Q: The target is a cysteine-rich CPCC domain-containing protein from Mesorhizobium.

Target sequence: MHDRTACLACGKPLDDGAPTYPDVSGTLGECCAPTYDMLLEDGDACAFVDLDSGEPLSVAERRAIYDEHIAAGGRPTDSMARR

Starting minibinder: PILKLLLDLVDEKIDEQVEKIPVFEKYKDRVRDFLYEEIEEFVKENAGSENIIELFKKEFRAEAEELEEEAKKGPVLPPVVMAIWVIKAVIEAL

A: Every structure and binding outcome here comes from prediction, not measurement.

Q: What does changing binder leucine 77 to lysine and isoleucine 84 to valine do to target engagement?

A: Probably little, so the starting sequence remains the working design. Lys77 keeps target Phe48 and trades packing against Tyr21 for a hydrogen bond to the Ala45 backbone, perhaps an even exchange. Binder Ile84 has only a glancing contact to lose.

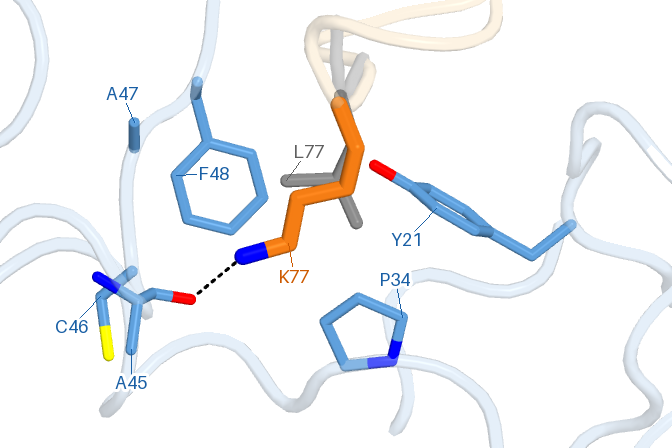
Leucine 77 to lysine, with the old side chain gray, the new orange, and target residues including Tyr21, Ala45 and Phe48 blue. Only one of the repeated predictions is pictured each time, with dashes for its possible hydrogen bonds; the text follows the consensus of the predictions, so the two can differ.

Q: After lysine 26 to threonine and leucine 77 to proline, does binding go down?

A: No, predicted binding stays level, and neither is kept. Thr26 gives up the salt bridge to target Asp44, while Pro77 touches target Tyr21 but no longer Phe48. Both lost contacts seem dispensable.

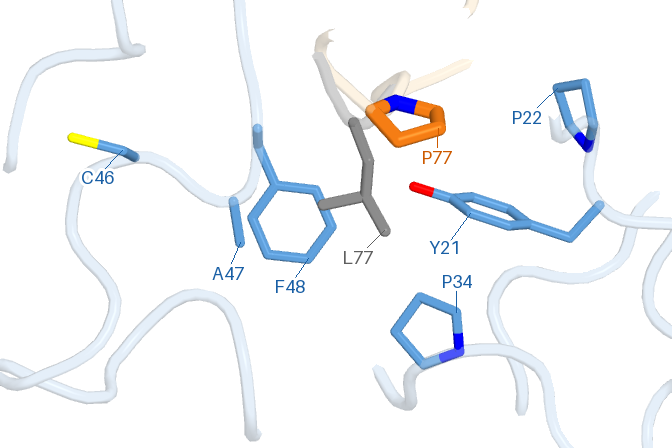
Leucine 77 to proline, near target Tyr21 and Phe48.

Q: True or false: glutamate 63 to serine with proline 75 to tyrosine strengthens binding.

A: False; predicted binding is far weaker. Binder Glu63 has no steady contact, but Pro75 nestles against target Leu39, Phe48 and Met80, its backbone hydrogen bonding to Tyr21 and Arg82. Tyrosine may not fit there, though the mutant cannot be placed reliably.

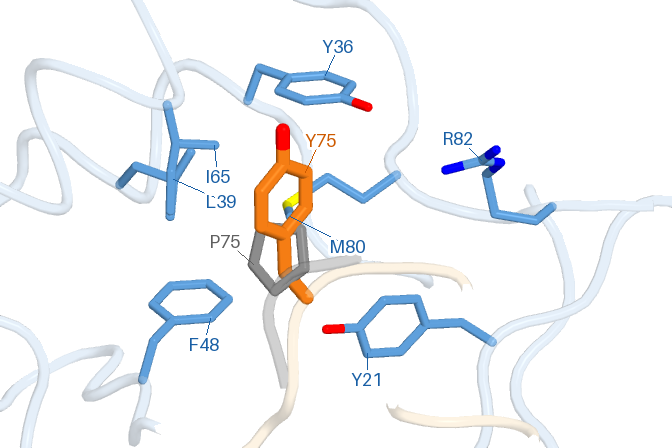
Proline 75 to tyrosine, near target Leu39, Phe48 and Met80.

Q: Gain, loss or no change from glutamate 68 to aspartate and proline 75 to isoleucine?

A: A large predicted loss, again with an uncertain pose. Binder Glu68 only grazes target Leu51, so suspicion falls on losing the proline, whose ring may both fill its site and shape the binder's loop.

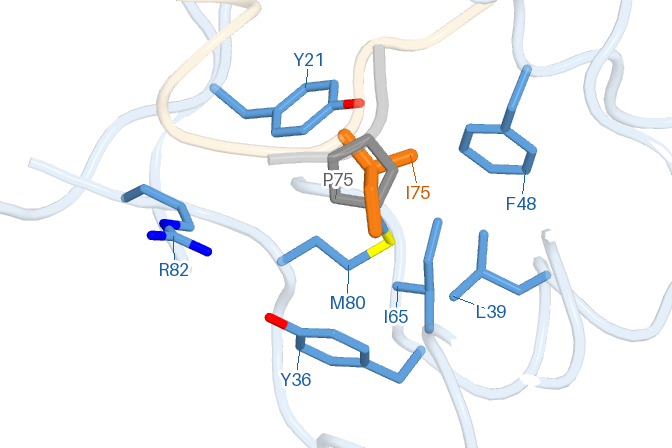
Proline 75 to isoleucine, near target Tyr21, Phe48 and Met80.

Q: Does the mutant with leucine 67 to arginine and leucine 77 to arginine gain or lose affinity?

A: It gains predicted affinity and becomes the working design. Arg67 hydrogen bonds to the backbone of target Val24, where leucine makes no steady contact. In the loop, Arg77 keeps target Phe48, packs against Cys46 and bonds to the backbones of Ala45, Cys46 and Ala47. Arginine's reach and multiple donors suit exposed carbonyls, but either substitution could supply the gain.

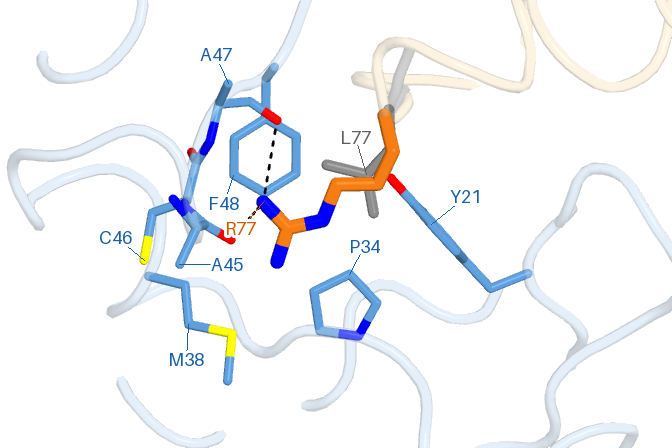
Leucine 77 to arginine, near target Ala45, Cys46, Ala47 and Phe48.

Q: Predict the consequence of serine 49 to proline and glutamate 68 to lysine.

A: Probably no change, and the working design stands. Binder loop position 49 has no steady target contact either way, and position 68 merely brushes target Leu51 whichever charge it carries.

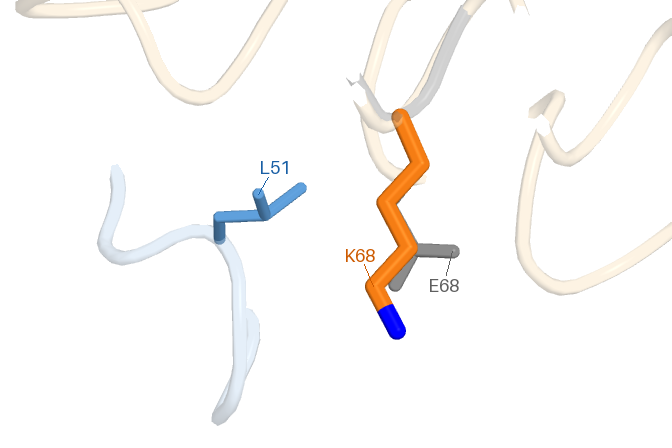
Glutamate 68 to lysine, near target Leu51.

Q: Does binding drop after glycine 74 to asparagine and valine 81 to alanine?

A: Yes, it is predicted to drop. Asn74 adds a hydrogen bond to the backbone of target Met80 and packs against Arg82. However, Val81 in the binder's fourth helix spans target Val49 and Leu51, whereas alanine reaches only Val49. Thinner hydrophobic packing may be responsible, as may losing the flexible glycine.

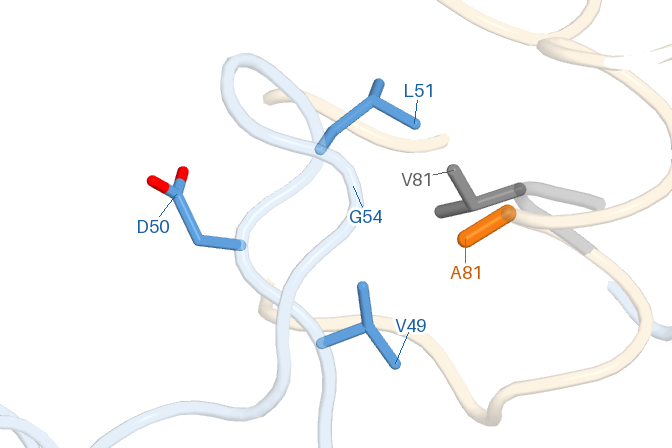
Valine 81 to alanine, near target Val49 and Leu51.

Q: True or false: alanine 71 to valine with glycine 74 to proline improves binding.

A: False; modelled binding is much weaker. Val71 keeps target Leu51 and adds Pro22, and Pro74 meets target Tyr21, while contacts with target Met1 and Glu55 vanish elsewhere. Added bulk or a stiffer loop might shift the binder, but the local contacts do not explain the loss.

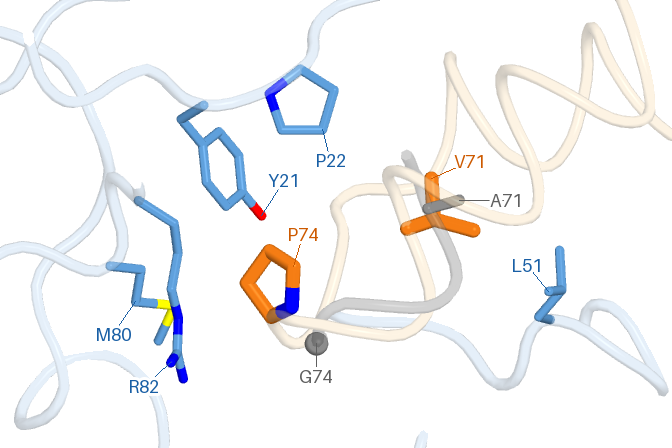
Alanine 71 to valine and glycine 74 to proline, near target Tyr21, Pro22 and Leu51.

Q: Gain, loss or no change from glutamate 70 to tyrosine and alanine 71 to glutamate?

A: A large computed loss, with no dependable pose. In the working design's third helix, Glu70 packs against target Pro22 and forms a salt bridge with Arg82, while Ala71 rests on target Leu51. Removing that charge pair or putting a carboxylate beside leucine could each be costly.

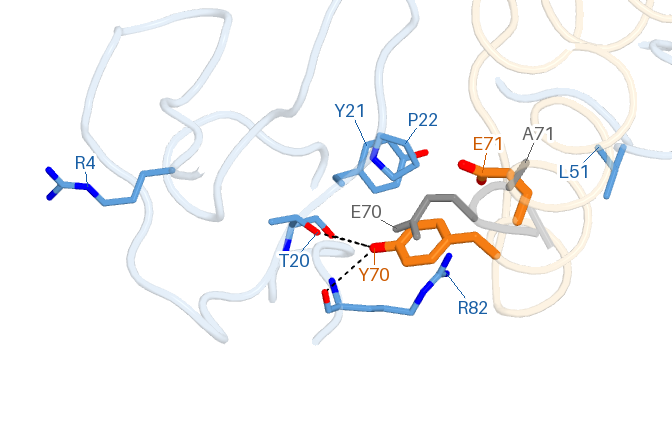
Glutamate 70 to tyrosine and alanine 71 to glutamate, near target Pro22, Leu51 and Arg82.

Q: Against the working design, does proline 79 to tryptophan with valine 80 to phenylalanine gain or lose affinity?

A: It loses predicted affinity. Trp79 keeps target Val24 and hydrogen bonds to Asp23, and Phe80 still meets target Pro22 and Asp23. Elsewhere, binder Arg30 loses its salt bridge to target Asp23, and binder Arg77 its bond to target Cys46. Two large rings early in the fourth helix may crowd the interface.

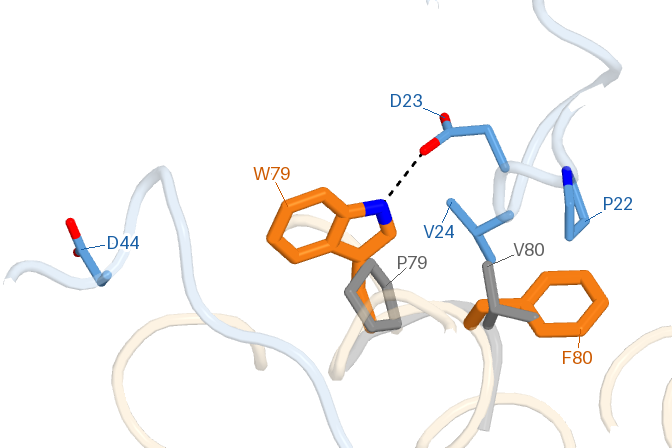
Proline 79 to tryptophan and valine 80 to phenylalanine, near target Pro22, Asp23 and Val24.

Q: What should arginine 30 to methionine and valine 81 to isoleucine do to engagement?

A: Probably nothing, and neither is carried forward. Met30 exchanges the salt bridge with target Asp23 for packing against Val24. Ile81 still covers target Val49 and Leu51, consistent with a need for a branched hydrophobic side chain.

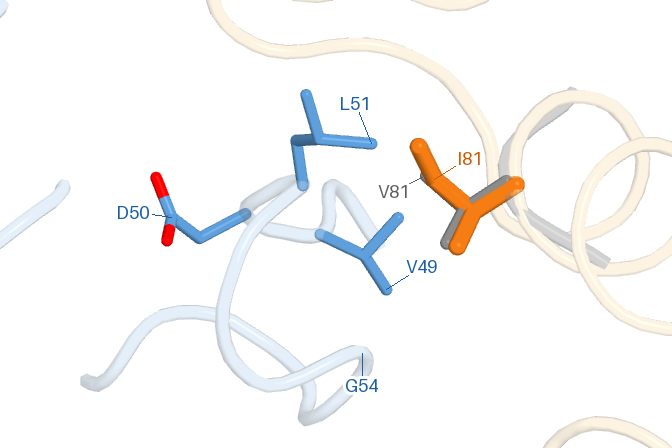
Valine 81 to isoleucine, near target Val49 and Leu51.

Q: With glycine 48 to serine and tryptophan 85 to phenylalanine, does binding go down?

A: No, predicted binding rises greatly, and both join the working design. Binder loop position 48 has no steady target contact before or after. Phe85 stays against target Ser53 and Gly54, giving up tryptophan's contact with Asp52 and hydrogen bond to the Leu51 backbone. The smaller ring may sit better on this target loop, but the contacts neither explain so large a gain nor separate the two substitutions.

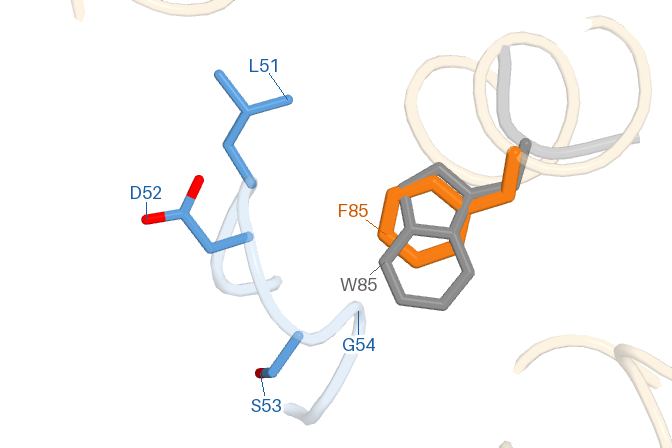
Tryptophan 85 to phenylalanine, near target Asp52, Ser53 and Gly54.

Q: True or false: leucine 5 to lysine with valine 81 to serine strengthens binding.

A: False; binding is expected to weaken sharply. Small, polar Ser81 keeps target Val49 but loses Leu51, as alanine does, and binder Ile21, Val23 and Lys72 also lose contacts. Position 5, in the binder's first helix, is off the interface, though lysine there might disturb the fold.

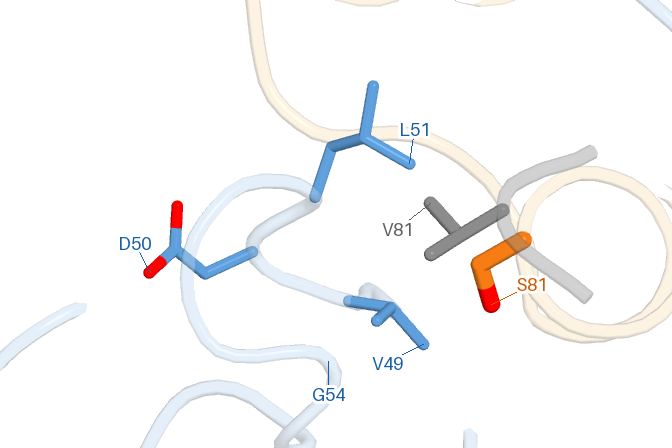
Valine 81 to serine, near target Val49 and Leu51.

Q: Gain, loss or no change from isoleucine 21 to arginine and lysine 26 to tyrosine?

A: A predicted loss. Arg21 keeps target Gly54 and adds a hydrogen bond to the Ser53 backbone, while Tyr26 leaves the salt bridge with target Asp44 to lie against Ala45. These contacts alone do not show which substitution costs more.

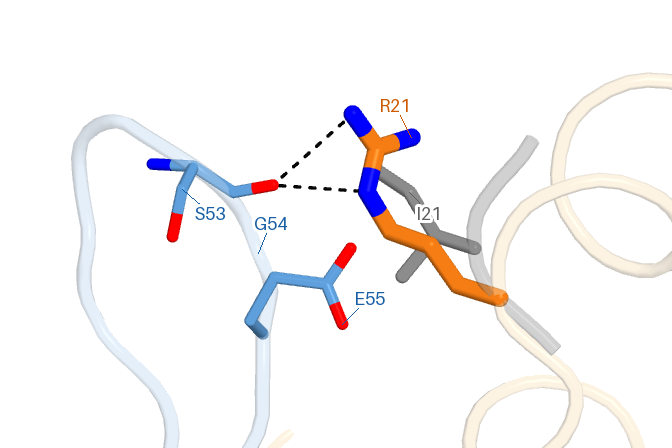
Isoleucine 21 to arginine, near target Ser53, Gly54 and Glu55.

Q: Does lysine 26 to tyrosine gain or lose affinity when paired with glutamate 38 to phenylalanine?

A: Neither; predicted affinity is conserved, and the working design stays. These second-helix positions lose their contacts with target Asp44 and Met1, respectively, at little apparent cost. That points to binder Arg21 as the likelier problem in the previous mutant.

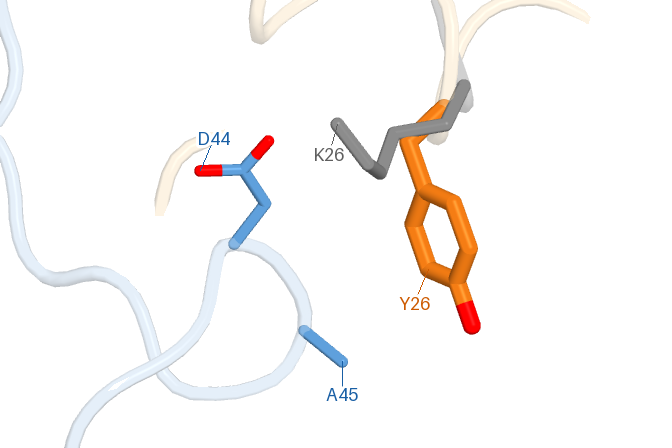
Lysine 26 to tyrosine, near target Asp44 and Ala45.

Q: Predict the effect of valine 80 to glutamine and phenylalanine 85 to leucine.

A: Probably weaker engagement. Gln80 touches target Pro22 instead of Asp23, and Leu85 only skims the target loop from Leu51 to Gly54. A flat ring may cover that loop better than leucine, although glutamine could share the blame.

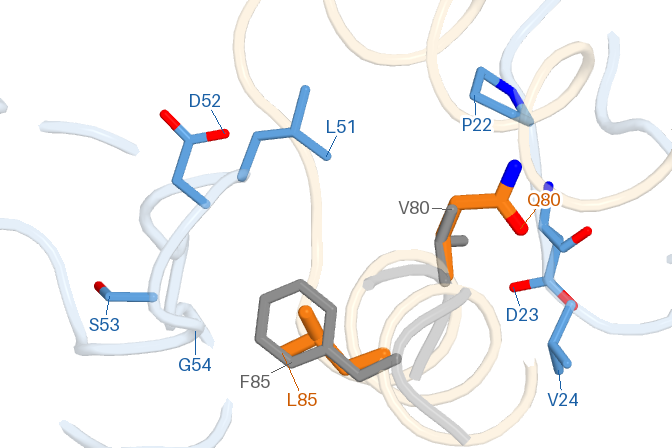
Valine 80 to glutamine and phenylalanine 85 to leucine, near target Pro22, Asp23, Ser53 and Gly54.

Q: Does binding fall after phenylalanine 60 to histidine and lysine 72 to tyrosine?

A: Yes, predicted binding falls steeply, and no trustworthy pose shows why. In the working design, Lys72 leans on target Leu51, while binder Phe60 has no steady target contact. Tyrosine might fit poorly, or histidine might unsettle the binder's own packing.

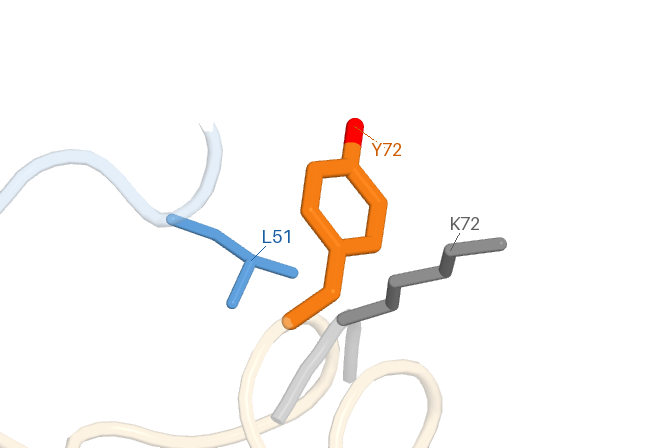
Lysine 72 to tyrosine, laid onto the working design's pose near target Leu51.

Q: Which design comes out best overall?

A: The one combining glycine 48 to serine, leucine 67 to arginine, leucine 77 to arginine and tryptophan 85 to phenylalanine. It is predicted to bind far better than the start, with a confidently modelled interface.

Final sequence: PILKLLLDLVDEKIDEQVEKIPVFEKYKDRVRDFLYEEIEEFVKENASSENIIELFKKEFRAEAEEREEEAKKGPVRPPVVMAIFVIKAVIEAL

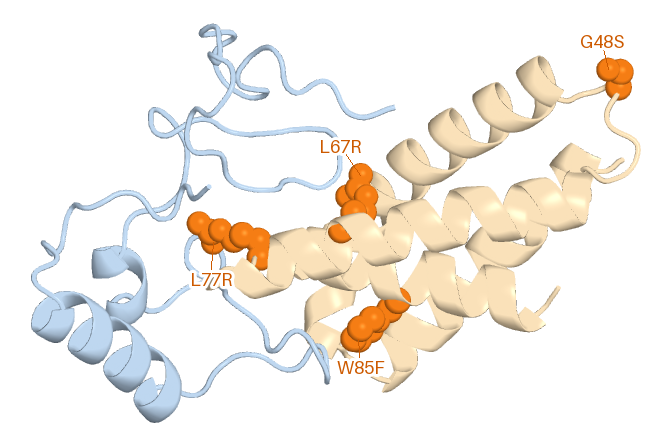
The final complex, with the target pale blue, the binder pale orange and the substituted side chains as orange spheres.

Q: What does this target want from a binder?

A: The predictions favor a close fit running from the binder's third helix through the loop into the fourth. That means Pro75 against target Phe48 and Met80, valine or isoleucine at 81 across target Val49 and Leu51, and Phe85, seen only alongside Ser48, over target Ser53 and Gly54. They also favor long hydrogen bond donors, with Arg67 and Arg77 reaching the target backbone at Val24, Ala45 and Ala47.

The salt bridges from binder positions 26 and 30 look replaceable. The predictions argue against replacing binder Pro75 or Gly74, shrinking Val81, placing arginine at 21, or adding bulk at 70 to 72, 79 and 80. Because the substitutions come in pairs, each preference remains an inference.